The target is an antibiotic biosynthesis monooxygenase from Desulfobacterales.

Target sequence: MVGLELRILLEKEKRKEFLQAFDLLSKPQDKNDACVQKTLYENVGEDGRFIWVERWKDLKALKNYLISDHYRSLLGVIEVLGELEDMQLVEFKASFDH

Starting antibody Fv, with heavy and light chains each numbered sequentially: VH: QVQLQQSDAELVKPGASVKISCKASGYKRKFYEMHWVKQKPEQGLEWIGYIIFLFSVTKYNEKFKGKATLTADKSSSTAYMQLNSLTSEDSAVYFCKMQAARYWGQGTTLTVSS VL: DIVMTQSQKFMSTSLGNRVSVTCKASQNIGQLLAWFQQKPGQSPKTLIYSGDKRMSGVPDRFTGSGSGTDFTLTINNVQSEDLAEYFCQQTMTHVDTFGGGTKLEIK

Modelled complex:
């Protein structure tokens, strides 16, 4: 199981729009069977700083996503509302309670 | 001070292959897509494809499948584009550029001549 | 594929004037549009991204506007160094799609 971690800094007063975009983009579009989970973390102590985490079944599924229009929509939202500061591949151990 | 430094101009014969490089420096973050673009004189810009450095994932314009091959060396922050089976129609300036069209390389002029 | 159209291929103006370069997308692209400048014999230089966000070091006289399908690059107080070709590009999809360009001449 692999993850994509995006660190995002929003422009001033874009929090509401960003949360609405997360809600929209985290919904299943069609047969989204390879994406296990999408989670958004907000830094309570720093306004506008977020971590967007996606968990994917395997690396092949993640690579197919990275050339998809859905991923482009995510990048587009970040570009309009703020800035993508970092992107990392993360590995997850098999865990059922985290 | 982001810089995209491309390899020098090439003069080659028809049927040969060429490999153009694009080295990124001064960029604070380690993630990016490197796009490649073709420009002929008096013609517009034509997208060739991109490579995602972090994953070595590529996407090509159908027109350039079989013509272009994109690779990357993460340790040197260098992207490469190989062009095969060259003809005079491949004579152009080739640019690398970063995602969202923010940073452009200086261009590499390719001349295919008998 | 999204088609980007710059209906004016050439524009001519005088120093100090205001010009508007237009770009039309074949479908709604939100604000995901960039403008770049290419001077004769040089590589492109990005002026505007996300429709209205100016790159660092780009003069305030360059402004981008529009959303959806209709976009405008406005150049106020045109200077002699603005002699260039101007291109738009949509950035919504994984395919880079460019406008045909608009050449600005300064008399």
């Amino acid at each position: 199981m692999v993850g994509l971690e995006l660190r995002i800094l929003l422009e001033k007063e874009k929090r509401k729009e960003f949360l609405q975009a997360f809600d929209l983009l985290s919904k299943p579009q069609d047969k989204n069977d390879a994406c296990v989970q999408k989670t958004l973390y907000e830094n309570v102590g720093e306004d506008g700083r977020f971590i967007w985490v996606e968990r994917w079944k395997d690396l092949k599924a993640l690579k197919n996503y990275l050339i998809s229009d859905h991923y482009r929509s995510l990048l587009g939202v970040i570009e309009v509302l703020g800035e993508l500061e970092d992107m990392q591949l993360v590995e997850f151990k098999a865990s059922f309670d985290h | 001070q982001v810089q995209l430094q491309q390899s020098d101009a090439e003069l080659v014969k028809p049927g040969a292959s060429v490999k153009i490089s694009c080295k990124a420096s001064g960029y604070k973050r380690k993630f990016y897509e490197m796009h490649w673009v073709k420009q002929k004189p008096e013609q517009g810009l034509e997208w060739i494809g991109y490579i995602i450095f972090l994953f070595s994932v590529t996407k090509y314009n159908e027109k350039f499948k079989g013509k272009a091959t994109l690779t990357a060396d993460k340790s040197s922050s260098t992207a490469y584009m190989q062009l095969n089976s060259l003809t005079s129609e491949d004579s152009a300036v080739y640019f690398c550029k970063m995602q969202a069209a923010r940073y452009w390389g200086q261009g590499t002029t390719l001349t295919v001549s008998s | 594929d999204i088609v980007m159209t710059q209906s004016q291929k050439f524009m001519s103006t005088s120093l100090g004037n205001r010009v508007s370069v237009t770009c039309k997308a074949s479908q709604n692209i939100g604000q995901l549009l960039a403008w770049f400048q290419q001077k004769p014999g040089q590589s492109p230089k990005t002026l505007i991204y996300s429709g209205d966000k100016r790159m660092s070091g780009v003069p305030d006289r360059f402004t981008g506007s529009g959303s959806g399908t209709d976009f405008t690059l406005t150049i106020n107080n045109v200077q002699s160094e603005d002699l260039a070709e101007y291109f738009c590009q949509q950035t919504m999809t994984h395919v880079d799609t460019f406008g045909g360009g608009t050449k600005l001449e300064i008399k």

All structures and outcomes here are computational predictions, not measurements.

## Variant 1: heavy F31R + V57Y

Heavy F31 rests against target M87, and heavy V57 against target K63. The binder bearing both substitutions is predicted to fall far short of the parent sequence (the best design so far), which is kept. No reliable binding arrangement emerges. Arginine may suit the methionine poorly, or tyrosine may be too bulky.

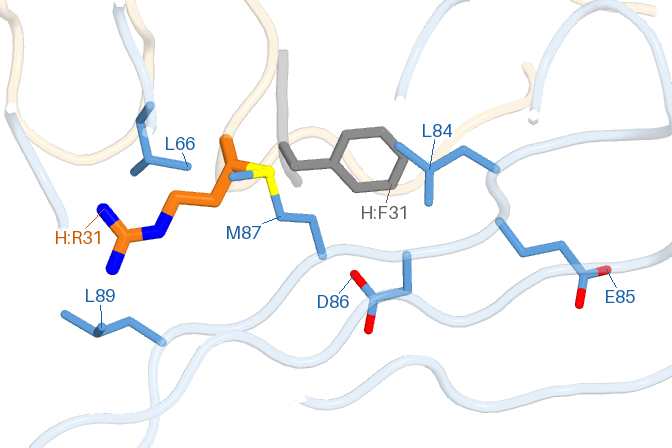
Heavy F31R, with the old side chain gray, the new one orange, and target residues including L66, M87 and L89 blue. Only one of the repeated predictions is pictured each time, with dashes for its possible hydrogen bonds; the text follows the consensus of the predictions, so the two can differ.

## Variant 2: heavy R29L + R102I

Heavy R29 forms a salt bridge with target E83 and hydrogen bonds to the L84 and E85 backbone, while heavy R102 grazes target E79. Together, the changes decrease predicted affinity. Neither new residue holds a contact, probably because hydrocarbon side chains cannot replace arginine's charge and hydrogen bonding on this acidic surface.

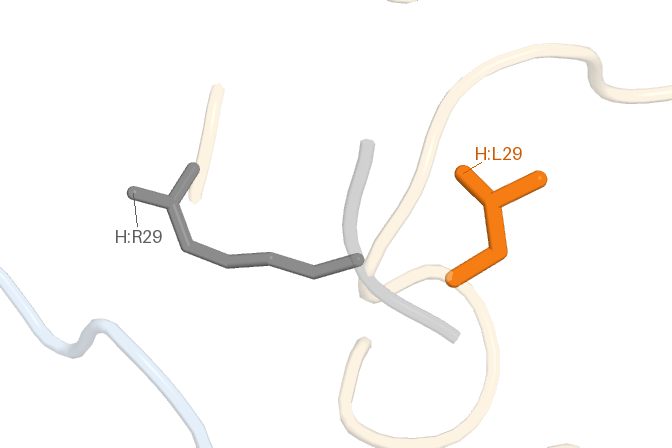
Heavy R29L, with the old binder laid onto the new pose.

## Variant 3: heavy Y50L + light T93I

Heavy Y50 leans on target I67, and light T93 skims target D69 and R72. With these substitutions, modelled affinity is roughly conserved, so neither is adopted. The leucine hardly reaches I67, while the isoleucine settles against D69, possibly trading one contact for another.

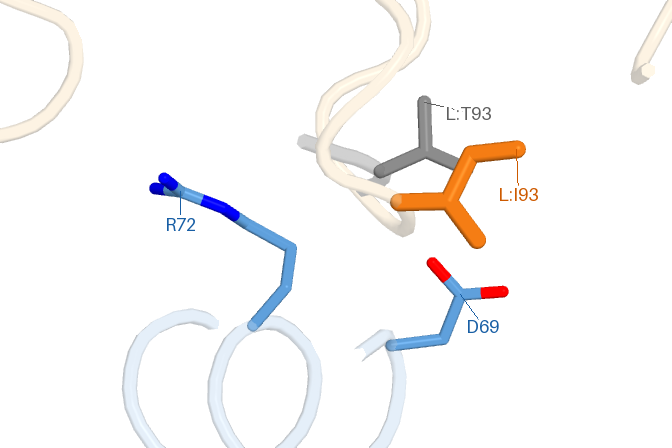
Light T93I beside target D69 and R72.

## Variant 4: light L32T + Y49D

Light L32 covers target G76 and V80, and light Y49, a framework residue, lies against target E79. Introducing the pair sharply decreases predicted affinity and leaves the docking uncertain. Plausible causes are lost hydrophobic cover and repulsion between the new aspartate and E79.

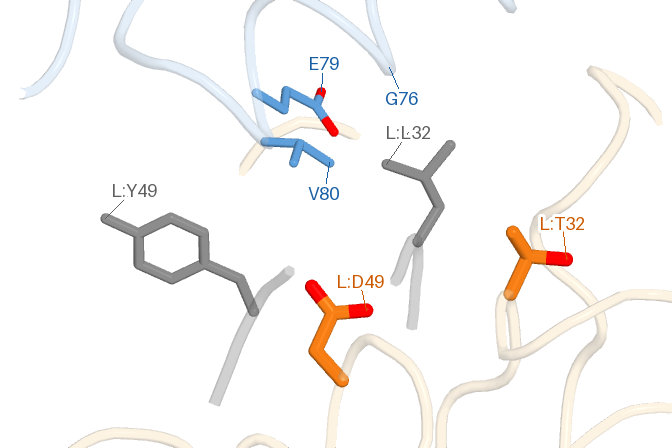
Light L32T + Y49D with target G76, E79 and V80.

## Variant 5: heavy Q99H + light M92F

Both original residues brush target R72, and heavy Q99 also grazes target L75. This binder is predicted to perform like the parent sequence, which stays. Both replacements only skim R72, suggesting that their rings find little to engage.

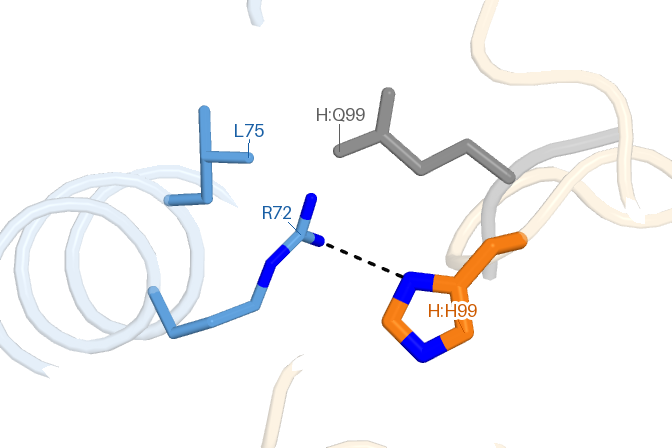
Heavy Q99H near target R72 and L75.

## Variant 6: heavy I52F + F55R

In CDR-H2, heavy I52 contacts target L66, and heavy F55 contacts target K63, L66 and L89. The double change greatly lowers expected affinity, and the binder cannot be placed confidently. Burying arginine among leucines is probably costly, though crowding by the new phenylalanine could also contribute.

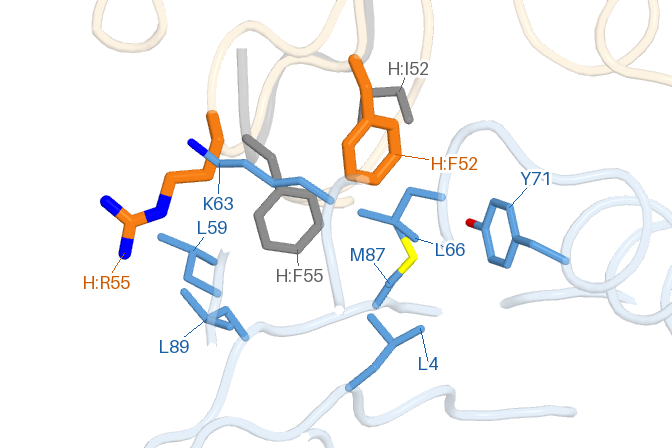
Heavy I52F + F55R laid onto the earlier pose, with target residues including K63, L66 and L89.

## Variant 7: heavy F31Y + light K53N

Heavy F31 touches target M87, while light K53 pairs with target E11 and hydrogen bonds to the E79 and V80 backbone. With both replaced, predicted affinity is compromised. The tyrosine adds a bond to the target L66 backbone and packing against L66 and Y71, but the asparagine merely brushes V80. Losing the lysine's network, along with some heavy R29 and I52 contacts, may outweigh those gains.

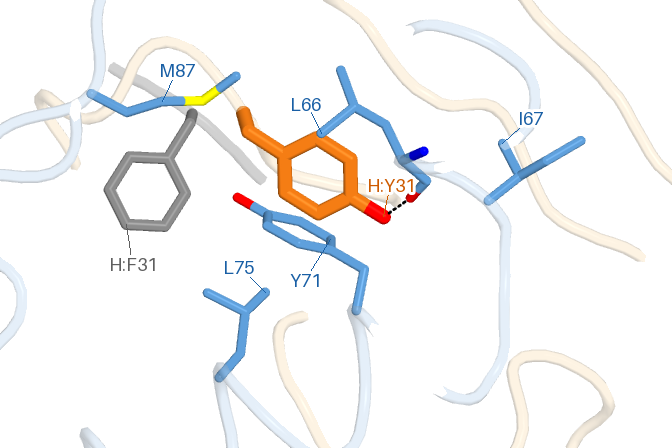
Heavy F31Y near target L66, Y71 and M87, with the old binder laid onto the new pose.

## Variant 8: heavy F31Y + light L32F

Heavy F31 meets target M87, and light L32 sits over G76 and V80 on a target helix. Introducing these larger residues decreases computed affinity severely, with no dependable pose. The phenylalanine may not fit against the helix, although the tyrosine's share is unresolved.

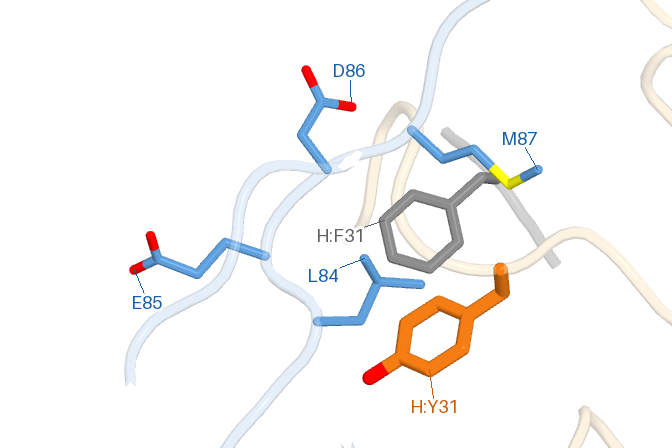
Heavy F31Y beside target L84, E85, D86 and M87.

## Variant 9: heavy I52V + T58L

Heavy I52 presses against target L66, while heavy T58 hardly reaches target I67. The resulting binder is predicted to underperform the parent sequence. Valine loses the L66 contact, leucine adds nothing, and heavy R29 loses its bond to the target E85 backbone. Looser packing in this background may be responsible.

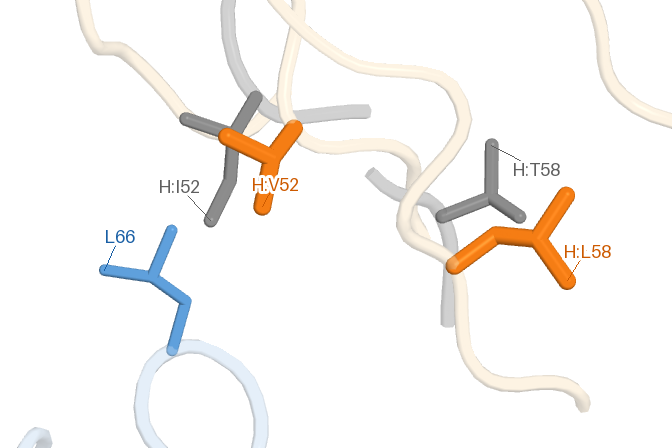
Heavy I52V + T58L with target L66.

## Variant 10: heavy R29N + V57K

Heavy R29 grips the target strand from E83 to E85, and heavy V57 touches target K63. These changes cut predicted affinity steeply, and no convincing complex forms. Asparagine lacks arginine's reach and charge, and the new lysine may repel K63.

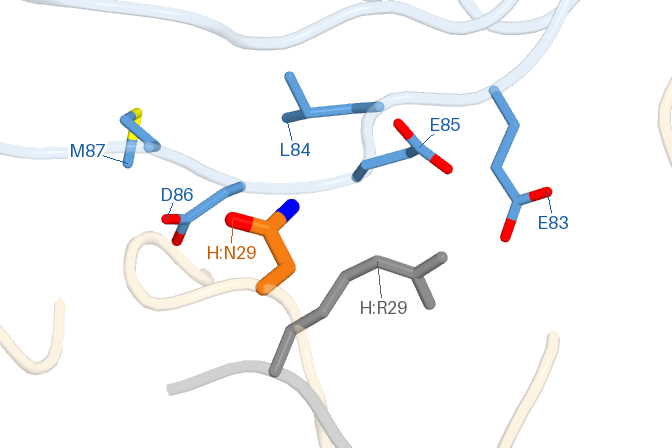
Heavy R29N laid onto the earlier pose, beside target E83 through M87.

## Variant 11: light Q31L + H94S

Light Q31 touches target V80, while light H94 hydrogen bonds to target D69 and leans on R72. Together, the substitutions give improved predicted affinity, and both enter the parent sequence.

Leucine keeps the V80 contact, plausibly a better match for that nonpolar side chain. Serine bonds to target D69 and the I67 backbone. Heavy Y50 also shifts from target I67 to R72 and bonds to the L66 backbone. The smaller serine may allow a closer fit, but either substitution could supply the gain.

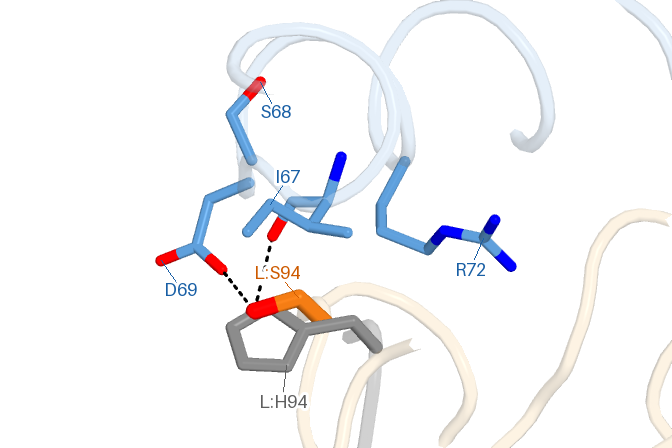
Light H94S with target I67, S68, D69 and R72.

## Variant 12: heavy F55L + light S94H

Heavy F55 now sits among target L4, L62, L66, M87 and L89, while light S94 bonds to target I67 and D69. The binder bearing this pair is modelled as comparable to the parent sequence, which is retained. Leucine contacts target L59, L62 and K63, and histidine resumes its earlier contacts. Both sites may accept alternatives, or opposing effects may cancel.

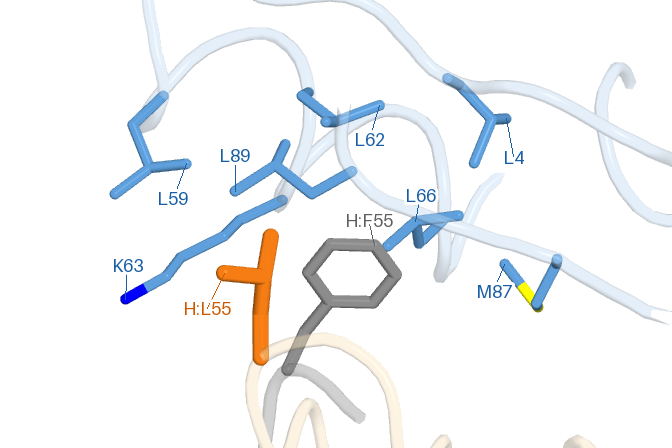
Heavy F55L among target residues including L59, L62, K63 and L66.

## Variant 13: heavy F31S + F55L

Heavy F31 lies against target L84 and M87, and heavy F55 occupies the neighbouring leucine-rich patch. The combined change increases predicted affinity and is carried forward.

Serine makes no lasting contact, while leucine again meets target L59, L62 and K63. Heavy L54 gains packing against target L89, and light S50 gains a backbone hydrogen bond to target E79. Removing two rings may let the loops settle better, though neither substitution is tested alone.

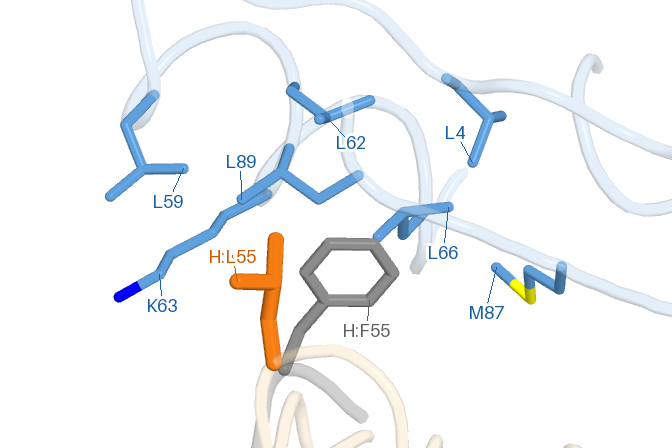
Heavy F55L with target residues including L59, L62, K63 and L89.

## Variant 14: heavy K30T + T58A

Heavy K30 rests on target D86, and heavy T58 skims target I67. With the shorter residues, expected affinity is about conserved, and the parent sequence stays. The D86 contact fades and heavy L54 leaves target L89, suggesting that neither contact is essential.

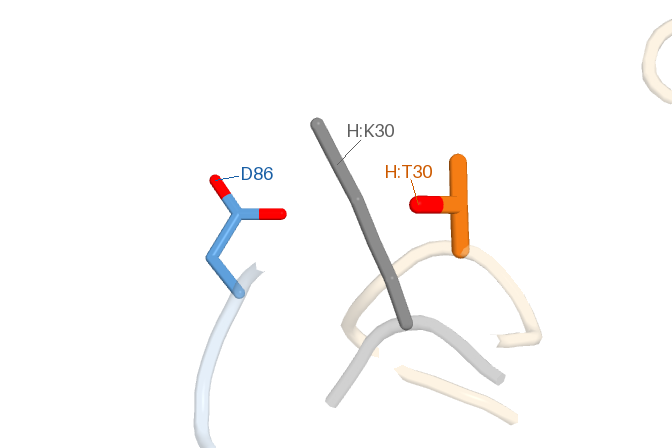
Heavy K30T beside target D86.

## Variant 15: heavy T58A + light D52S

Heavy T58 grazes target I67, while light D52 has no consistent partner. Introducing the pair leaves predicted affinity essentially unchanged, and neither is kept. Heavy R29 loses a salt bridge it had acquired with target E85, but the substituted positions remain peripheral, which probably explains their tolerance.

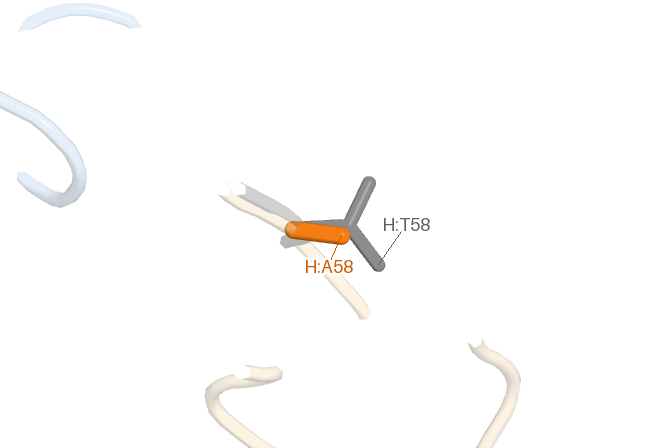
Close-up of heavy T58A.

## Variant 16: heavy I52V + R102H

Heavy I52 now contacts target L66 and M87, and heavy R102 forms a salt bridge with target E79. The binder bearing both substitutions is predicted to outperform the parent sequence and replaces it.

Valine only brushes target L66 and I67, while histidine hydrogen bonds to E79. Heavy K28 gains a salt bridge with target E83, and heavy R29 trades its bridge with target E85 for packing against L84 and D86. Since heavy I52V also appears in the poorer variant 9, the benefit may depend on the histidine or the changed background.

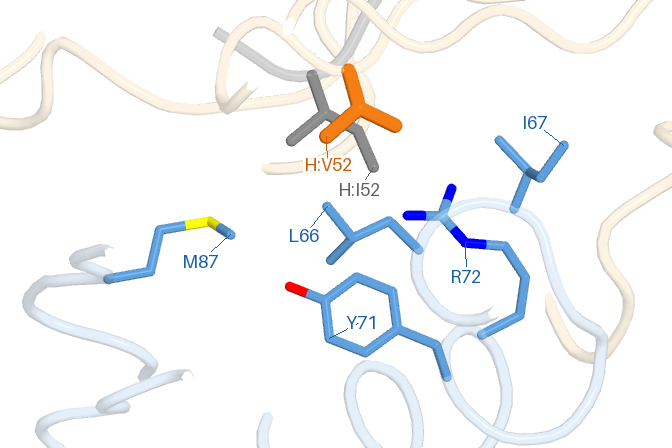
Heavy I52V near target L66, I67 and M87.

## Variant 17: heavy R29Q + light Y49A

Heavy R29 lies along target L84 to D86, bonding to the L84 backbone, and light Y49 contacts target E79. These changes decrease modelled affinity. Both replacements hardly reach the target, and the links from heavy K28 to target E83 and light S50 to target E79 disappear. New packing by heavy Y32 and H102 apparently cannot compensate.

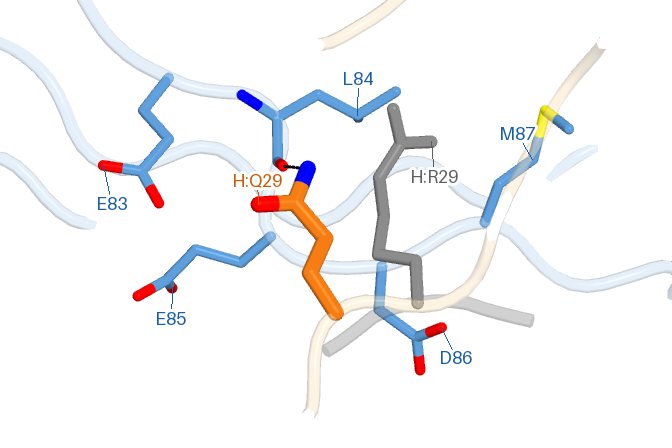
Heavy R29Q beside target E83 through M87.

## Variant 18: light S50K + M92S

Light S50 hydrogen bonds to target E79, and light M92 skims target D69, R72 and S73. Once both are substituted, predicted affinity is compromised. Lysine pairs with target E11 and bonds to the E79 backbone, but heavy H102 loses its bond to E79 and light Y49 its packing there. Heavy K28 also loses its salt bridge. The longer side chain may disrupt more than it adds, though the serine could contribute.

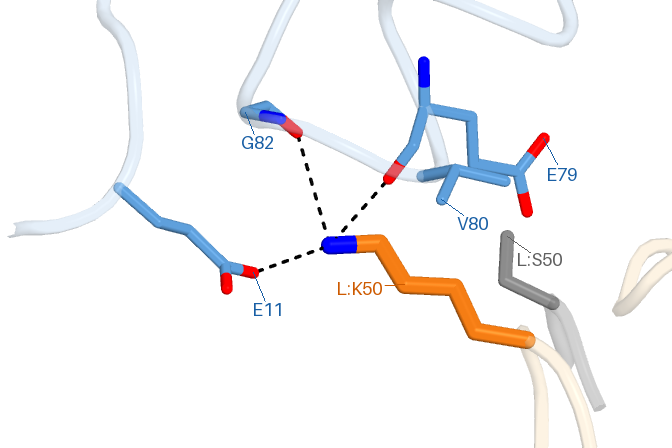
Light S50K with target E11, E79, V80 and G82.

## What the predictions favor

The best design is variant 16, carrying heavy F31S + I52V + F55L + R102H and light Q31L + H94S. It is predicted to be far better than the starting antibody, with a confidently modelled interface.

Final sequence: VH: QVQLQQSDAELVKPGASVKISCKASGYKRKSYEMHWVKQKPEQGLEWIGYIVFLLSVTKYNEKFKGKATLTADKSSSTAYMQLNSLTSEDSAVYFCKMQAAHYWGQGTTLTVSS VL: DIVMTQSQKFMSTSLGNRVSVTCKASQNIGLLLAWFQQKPGQSPKTLIYSGDKRMSGVPDRFTGSGSGTDFTLTINNVQSEDLAEYFCQQTMTSVDTFGGGTKLEIK

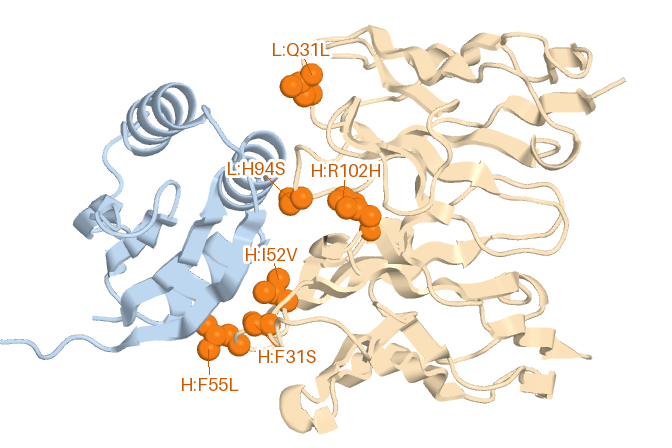
The final complex, with the target pale blue, the binder pale orange and side chains that differ from the start as orange spheres.

Because substitutions come in pairs, preferences at single positions are inferences. The predictions favor long, positive side chains at two acidic sites: heavy K28 and R29 along target E83 to D86, and light K53 at target E11. Heavy E33, never varied, supplies the negative partner for target R72.

They also favor moderately sized hydrophobic residues, with heavy L55 and V57 on the target helix spanning L59 to I67, and light L31 and L32 over target V80 and G76. Hydrogen bonding suits light 94 at target D69, where serine is kept and histidine appears workable. Around target E79, the favored set is light Y49, light S50 and heavy H102.

The changes to avoid, on these predictions, are replacing heavy R29 or light K53, putting positive charge at heavy 31, 55 or 57, swapping light L32 for a polar or aromatic residue, and removing the ring of light Y49. A new salt bridge is not necessarily a gain if it displaces neighbouring contacts.